Engineer: The target is the bacterial pilus assembly protein HicB, possibly just one domain of it. Its site spans helices, strands and loops, and mixes hydrophobic side chains with charged ones.

The target sequence is: MKAQDQYLRFVRWEDADQLYVGYCPDLFPWGGVCHGATEEEAYRQLCKLVAEEVEELQREGKELPQPTTRAMREAVPA

The starting design, a 79-residue minibinder, is: NDGLSDEELFEEFKAKKRTQVPSFQASKSPENRARLAEVVREGANDAKEVLANPNSKLSEADKALAIKMIAEVDAALAQ

Computed backbone of the complex, before any changes:
């Protein structure tokens, strides 16, 4: 398991761009960071950017951001 | 600035340059290129404000890197 595996990342269609755009808010909070003509291409680029960003932060001795997004609704205790 | 510290602004600028300059160079959409250029330019402007702040906590090495990166952004956006 790699450090970046805990960051929620997603791809969606953006009508303004007519392309699929990739997001990882914990690492790139300003917005979309990559794009592709297909979901798969945008997601591949996104995963590459996420890995490179984590590597760069680690090379610089910087703390990685805490994951703040979650993949699912949390269960409510009984 | 959006409530970020000078160190946070510099880190965000570095991340914007690493990711968004290549996206700008690769994009064929005029609207997307304009949006990407604005994101990168805002990052560079934030870095310039950090450099102008006499109370900045950035190291001299980081200040030198910021100056170099601002110049690289200007050159890249001119293409």

Analyst: All structures and outcomes here are computed predictions, untested by experiment. Each step makes substitutions in the best binder so far, the incumbent, and is compared with it.

Engineer: In the binder's first helix, Glu11 forms a salt bridge with target Lys62 but lies near the like-charged target Glu60, while binder Glu12 rests on target Trp30. How should p.Glu11Tyr/p.Glu12Leu rank against the start?

Analyst: Below it in predicted binding, so the start stays. No reliable pose emerges, and the lost salt bridge is only a possible cause.

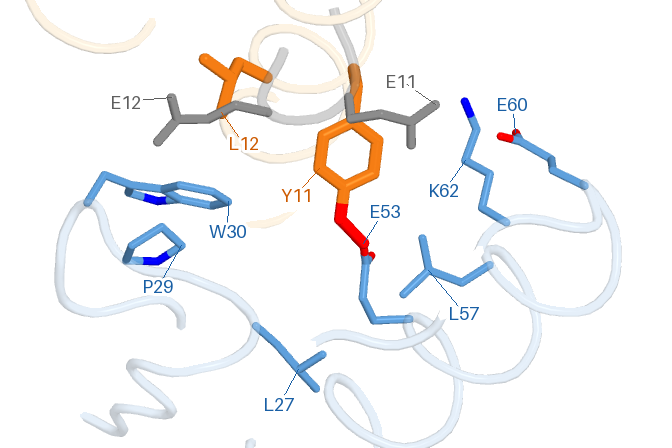
Binder p.Glu11Tyr/p.Glu12Leu, with old side chains gray, new ones orange, and target residues including Trp30, Glu60 and Lys62 blue. Each close-up shows one of several predicted models, with close polar atoms joined by dashes; the text goes by what most predictions agree on, which may be fewer bonds.

Engineer: What does p.Glu11Lys/p.Lys16Met do to affinity? It reverses the charge beside target Glu60 and Lys62, and replaces a lysine lying against target Trp30.

Analyst: It lowers predicted affinity sharply and is dropped. The binder's placement is uncertain; repulsion from target Lys62 or disturbed packing on target Trp30 could contribute.

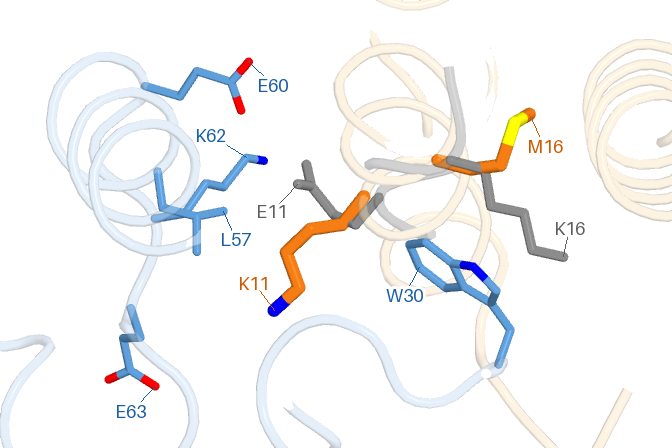
Binder p.Glu11Lys/p.Lys16Met laid onto the earlier pose, near target Trp30, Glu60 and Lys62.

Engineer: Binder Gln20 touches target Trp30 and Val33, hydrogen-bonding to the latter's backbone, and binder Arg35, in the second helix, grazes target Asp17. How does p.Gln20Ile/p.Arg35Met alter the interaction?

Analyst: The modelled interaction is diminished, and the incumbent holds. With no dependable pose, contacts cannot explain why.

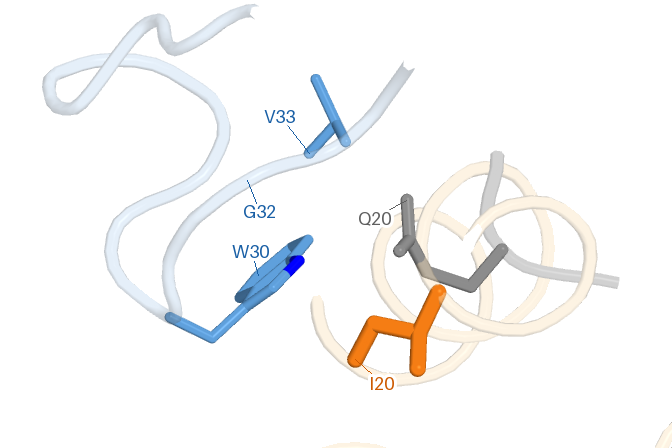
Binder p.Gln20Ile beside target Trp30, Gly32 and Val33.

Engineer: Binder Glu12 sits on target Trp30, and Ser27, in the binder's loop, brushes target His35. Is p.Glu12Phe/p.Ser27Trp beneficial, detrimental or neutral?

Analyst: Strongly detrimental in the prediction, so neither is kept. The arrangement is unresolved, though one or both large rings may be hard to accommodate.

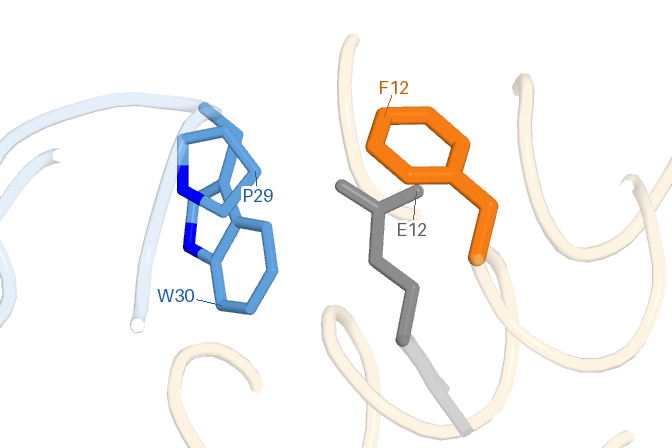
Binder p.Glu12Phe beside target Pro29 and Trp30.

Engineer: Ser23, in the binder's first helix, hydrogen-bonds to the backbone of target Val33. Where does p.Ser23Leu rank?

Analyst: Above the incumbent in predicted binding, and it takes over. Leucine packs against target Val21, Gly32, Val33, Cys34 and His35, and covering this largely nonpolar strand surface probably outweighs the lost hydrogen bond. The pose also shifts: binder Thr19 leaves target Leu49 for Val33 and hydrogen-bonds to target Trp30, while binder Gln20 loses its backbone bond.

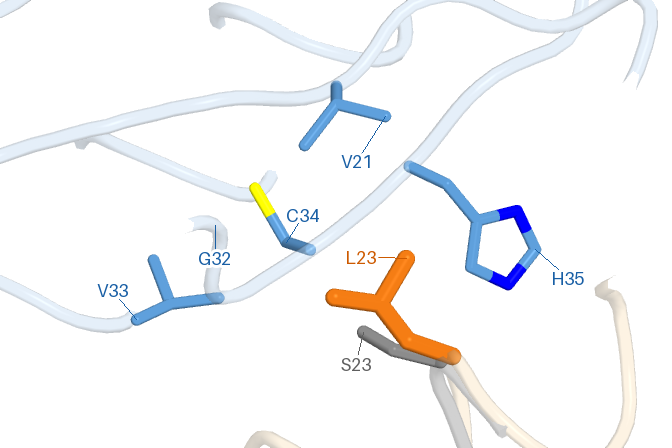
Binder p.Ser23Leu near target Val21, Val33 and His35, with the old binder laid onto the new pose.

Engineer: Binder Glu11 now lies near target Glu56 and Glu60, and binder Asn32, in the second helix, hydrogen-bonds to target Glu14 and Asp17. What happens to affinity with p.Glu11Val/p.Asn32Ser?

Analyst: It is predicted to fall, and the pair is dropped. Valine touches target Glu60, while serine keeps only the bond to target Asp17. The lost bond, or a greasy group beside an acid, may be responsible.

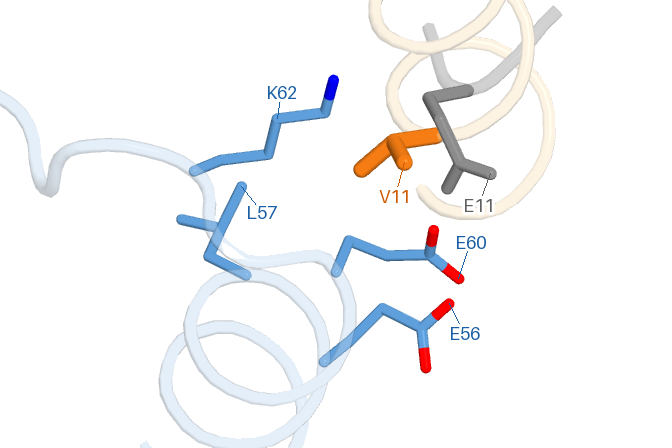
Binder p.Glu11Val among target Glu56, Leu57, Glu60 and Lys62.

Engineer: Binder Ser29, in the loop, touches target Ala16 and has a backbone hydrogen bond with target Asp17. Binder Val39, in the second helix, meets target Trp30. How does p.Ser29Tyr/p.Val39Met affect the interaction?

Analyst: The computed interaction is greatly weakened, so the incumbent stays. There is no trustworthy pose, but both side chains grow, making crowding plausible.

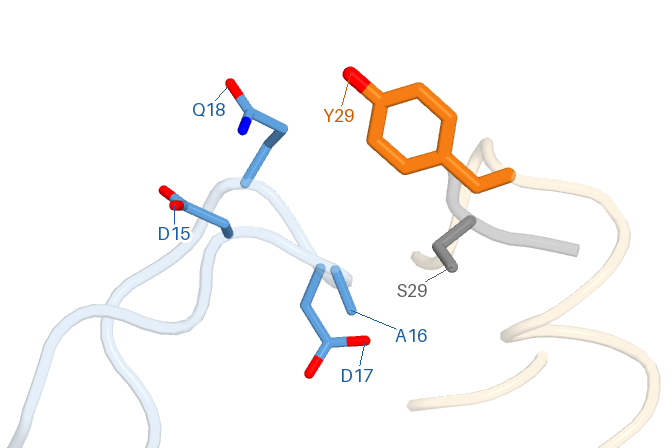
Binder p.Ser29Tyr beside target Ala16 and Asp17.

Engineer: Binder Thr19 bonds to target Trp30 and touches target Val33, while binder Lys28 has a backbone hydrogen bond with target Asp17. Which label suits p.Thr19Phe/p.Lys28Tyr?

Analyst: Detrimental, by a large predicted margin, and it is discarded. The placement is unclear. Phenylalanine lacks threonine's hydroxyl and may not fit, though the loop substitution could also matter.

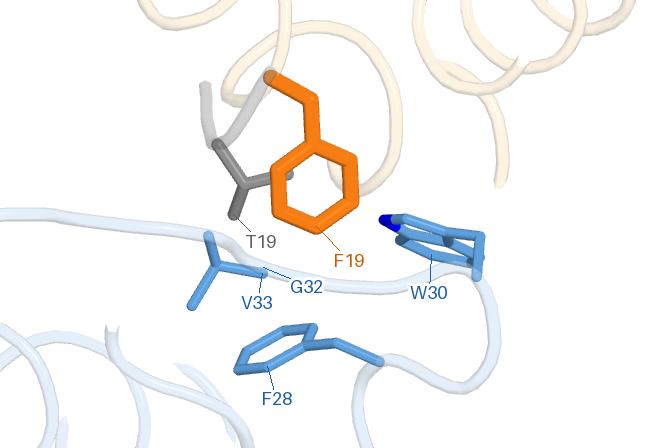
Binder p.Thr19Phe among target Phe28, Trp30 and Val33.

Engineer: Binder Glu11 still faces target Glu56 and Glu60, with binder Glu12 on target Trp30. How does p.Glu11Ser/p.Glu12Lys rank?

Analyst: Higher in predicted binding, making it the incumbent. Serine lightly touches target Leu57, Glu60 and Lys62, and lysine retains the contact with target Trp30. Less negative charge near an acidic surface probably helps. Earlier pairs also remove glutamate and lose, so the choice of replacements seems to matter too.

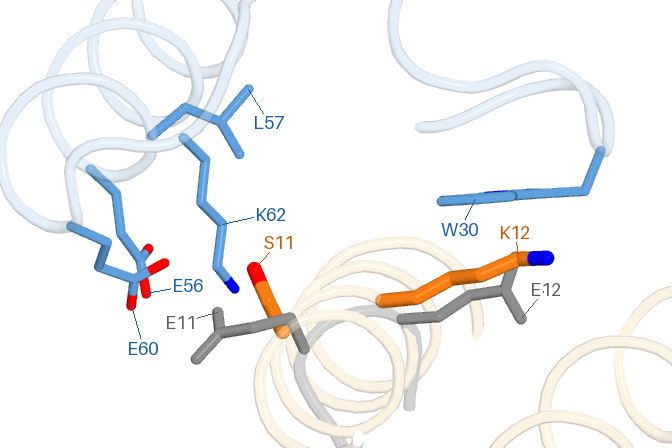
Binder p.Glu11Ser/p.Glu12Lys with target Trp30, Glu56, Glu60 and Lys62.

Engineer: Binder Thr19 nestles against target Phe28 and Val33 and bonds to target Trp30, which binder Val39 also touches. What does p.Thr19Tyr/p.Val39Leu do to affinity?

Analyst: Expected affinity drops steeply, and neither is retained. No pose is convincing. Both positions again fare badly when enlarged, suggesting limited room around target Trp30, although neither is changed alone.

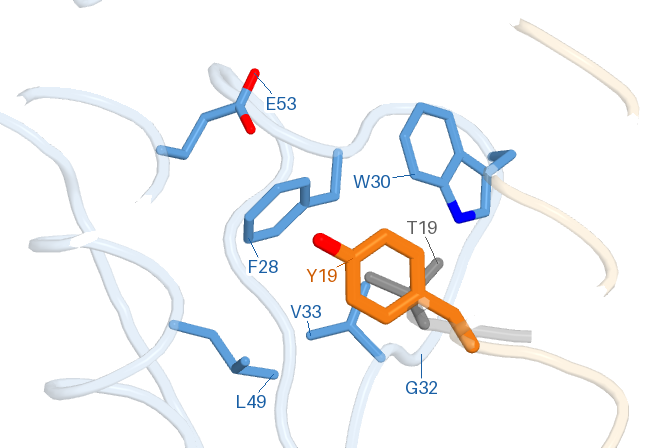
Binder p.Thr19Tyr among target Phe28, Trp30, Val33 and Leu49.

Engineer: Binder Glu8, in the first helix, only skims target Lys62, and binder Ala47, in the second, has no stable target contact. How does p.Glu8Asp/p.Ala47Met change the interaction?

Analyst: The predicted interaction is enhanced, and both carry forward. Aspartate forms a salt bridge with target Lys62, while binder Ser11 and Gln20 gain hydrogen bonds to target Glu60 and Trp30, respectively. The shorter acid may position its charge better. Methionine makes no lasting contact, but an indirect contribution remains possible.

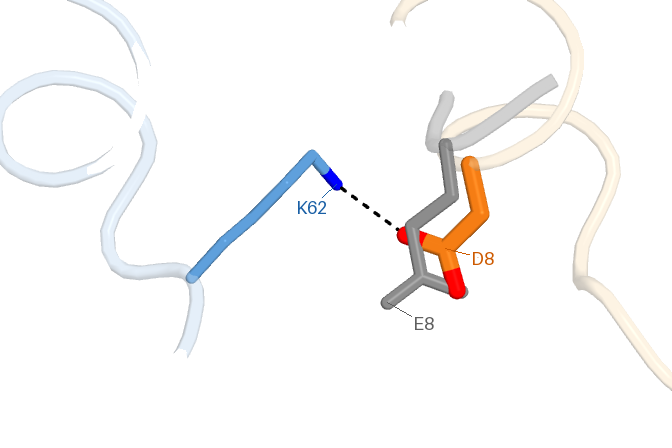
Binder p.Glu8Asp beside target Lys62.

Engineer: Binder Ser27 now hydrogen-bonds to target Asp17. Is p.Ser27Arg helpful, harmful or neutral?

Analyst: Harmful to predicted binding, so serine stays. Arginine forms salt bridges with target Glu14 and Asp17, but binder Asn32 loses its bond to target Glu14. Target Trp30 also loses the packing from binder Lys12 and the bond from binder Gln20. The new charge pairs apparently fail to repay those losses.

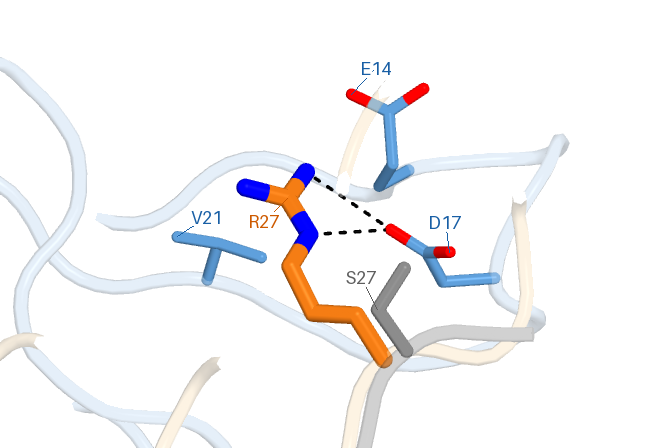
Binder p.Ser27Arg near target Glu14, Asp17 and Val21.

Engineer: Binder Asp8 pairs with target Lys62, and binder Ala15, further along the first helix, lies on target Trp30. Where does p.Asp8Leu/p.Ala15Met stand?

Analyst: Below the incumbent in computed binding, and it is set aside. Methionine reaches target Phe28, Trp30 and Glu53, but leucine has no steady partner, and binder Ser11 loses target Glu60 and Lys62. Losing those polar contacts may cost more than the extra packing returns.

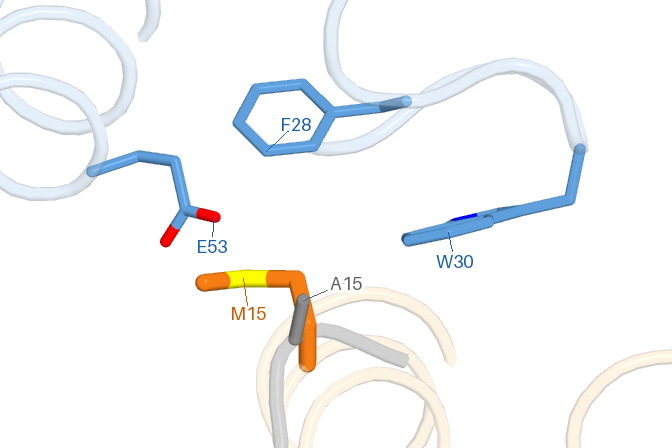
Binder p.Ala15Met among target Phe28, Trp30 and Glu53.

Engineer: Binder Arg18, in the first helix, rests on target Leu49 and forms a salt bridge with target Glu53. What does p.Asp8Asn/p.Arg18Lys, which also neutralizes the partner of target Lys62, do to affinity?

Analyst: Nothing meaningful; predicted affinity holds steady and the incumbent remains. Asparagine only grazes target Lys62, while lysine keeps target Leu49 and pairs with target Glu52 instead. Either long, positive side chain seems workable, though opposing effects could be cancelling.

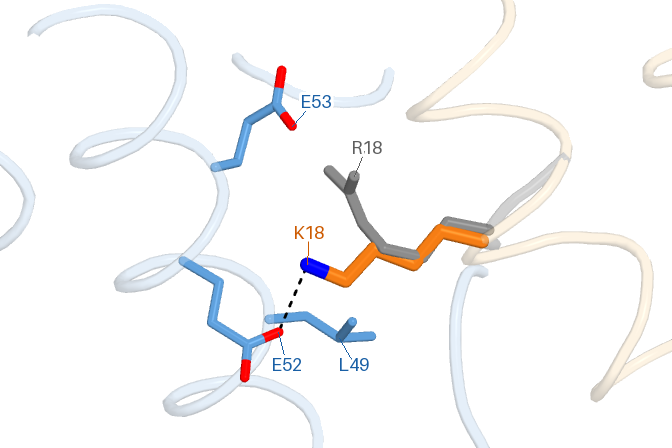
Binder p.Arg18Lys near target Leu49, Glu52 and Glu53.

Engineer: Binder Glu7, early in the first helix, scarcely reaches target Lys62, while binder Gln20 touches and hydrogen-bonds to target Trp30. How does p.Glu7Ser/p.Gln20Ala alter the interaction?

Analyst: The modelled interaction strengthens, giving a new incumbent. Serine hydrogen-bonds to target Lys62, alanine has no persistent contact, and binder Lys12 leaves target Trp30. The new bond and reduced negative charge may help, and the glutamine's contacts appear dispensable in this pairing.

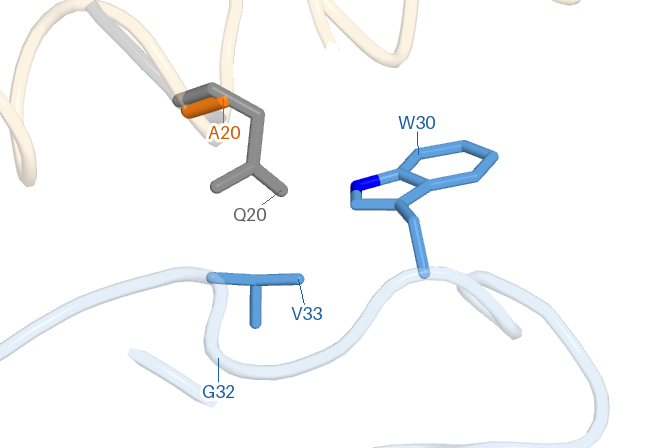
Binder p.Gln20Ala beside target Trp30, Gly32 and Val33.

Engineer: Binder Leu23 covers target Val21, Gly32 and His35. How would you label p.Leu23Trp?

Analyst: Detrimental, as predicted, so leucine stays. Tryptophan keeps target Val21 and Gly32, touches target Glu14 and bonds to target Asp17, but gives up target His35. Leucine's shape probably suits this patch better than a broad ring does.

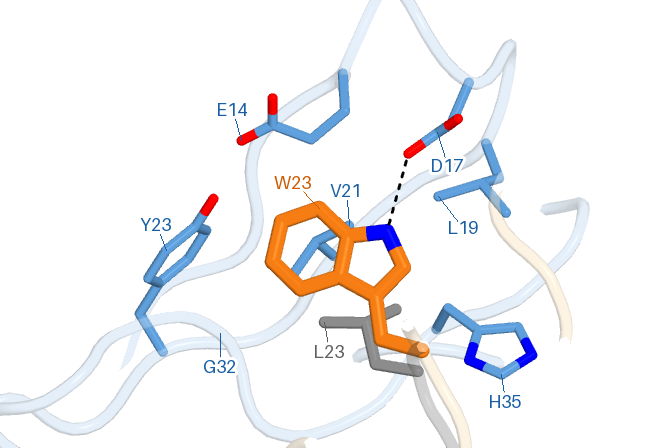
Binder p.Leu23Trp among target Glu14, Asp17, Val21, Gly32 and His35.

Engineer: Binder Arg18 engages target Leu49 and Glu53, and binder Asn32 bonds to target Asp17. How should p.Arg18Ala/p.Asn32Asp rank?

Analyst: Far below the incumbent in predicted binding, and it is dropped. Without a reliable pose the cause is uncertain, but the pair removes a salt-bridging residue and puts an acid near target Asp17, both plausible penalties.

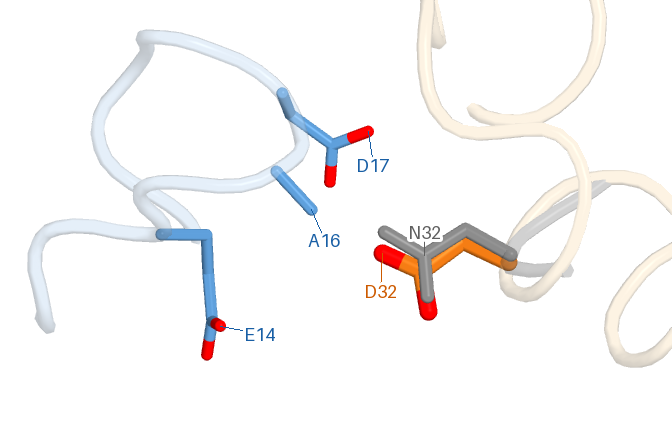
Binder p.Asn32Asp near target Glu14, Ala16 and Asp17.

Engineer: Binder Ala26, ending the first helix, touches target His35, and binder Val39 touches target Trp30. What does p.Ala26Val/p.Val39Gly do to affinity?

Analyst: It lowers computed affinity, leaving the incumbent in place. The new valine still meets target His35, but glycine loses target Trp30. Binder Lys12 regains that tryptophan, while binder Leu23 loses target Val21. Lost packing, or glycine's tendency to loosen a helix, could explain the decline.

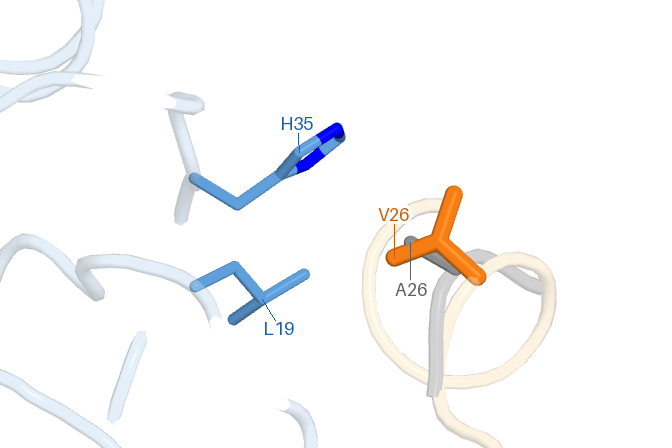
Binder p.Ala26Val beside target Leu19 and His35.

Engineer: Binder Ser7 bonds to target Lys62, and binder Arg18 still meets target Leu49 and Glu53. How does p.Ser7Trp/p.Arg18Asn affect the interaction?

Analyst: The predicted interaction is diminished, and neither is kept. Tryptophan lies across target Glu56, Leu57, Glu60 and Lys62, but asparagine finds no stable partner, and binder Ser11 and Lys14 lose their links to target Glu60. Added bulk again seems a poor trade for polar contacts.

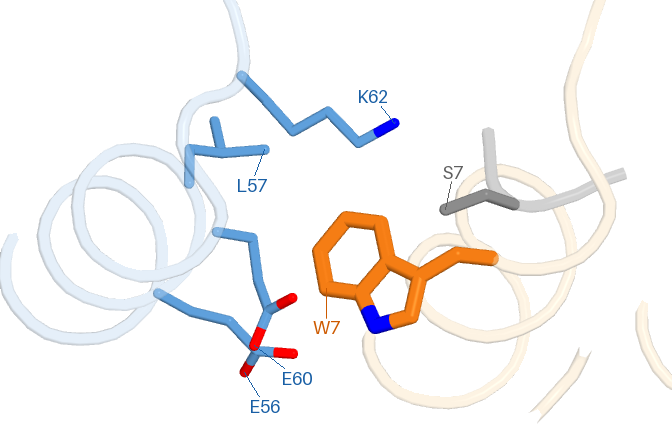
Binder p.Ser7Trp among target Glu56, Leu57, Glu60 and Lys62.

Engineer: Which design ranks best overall?

Analyst: The one carrying p.Glu7Ser/p.Glu8Asp/p.Glu11Ser/p.Glu12Lys/p.Gln20Ala/p.Ser23Leu/p.Ala47Met. Its predicted binding is far better than the start's, and its interface is modelled with confidence.

Its sequence is: NDGLSDSDLFSKFKAKKRTAVPLFQASKSPENRARLAEVVREGANDMKEVLANPNSKLSEADKALAIKMIAEVDAALAQ

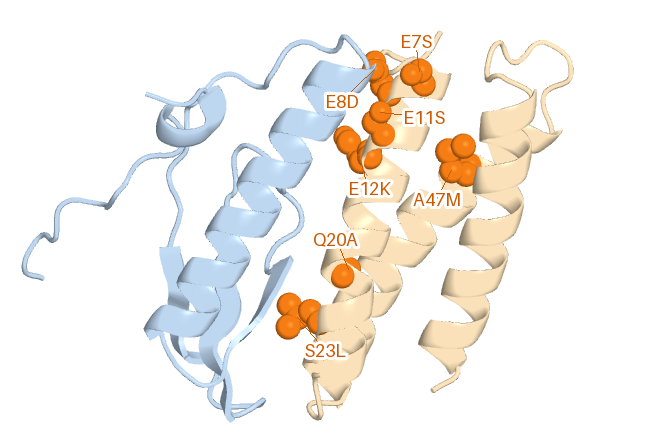
The whole final complex, with the target pale blue, the binder pale orange, and side chains that differ from the start as orange spheres.

Engineer: What does this target want from a binder?

Analyst: The predictions favor a snug hydrophobic centre with polar contacts on either side. Binder position 23 does best with leucine, against target Val21, Gly32 and His35, the only gain isolated by a single substitution. Binder Ala15, Lys16, Thr19 and Val39 surround target Trp30, with threonine adding a hydrogen bond.

On one side, the target's acidic helix is met by binder Lys14 and a long, positive side chain at 18. Near target Glu60 and Lys62, the favored binder residues are short and polar: Ser7, Asp8 and Ser11. On the other side, binder Ser27, Lys28, Ser29 and Asn32 hold target Asp17 through hydrogen bonds, some involving backbone.

The predictions argue against tryptophan at binder position 23 and arginine at 27. Less certainly, because the evidence comes from paired substitutions, they disfavor aromatics at 19 or in the loop, short side chains at 18, an acid at 32, and a larger or smaller residue at 39. Above all, they favor keeping the existing contacts over adding bulk that displaces them.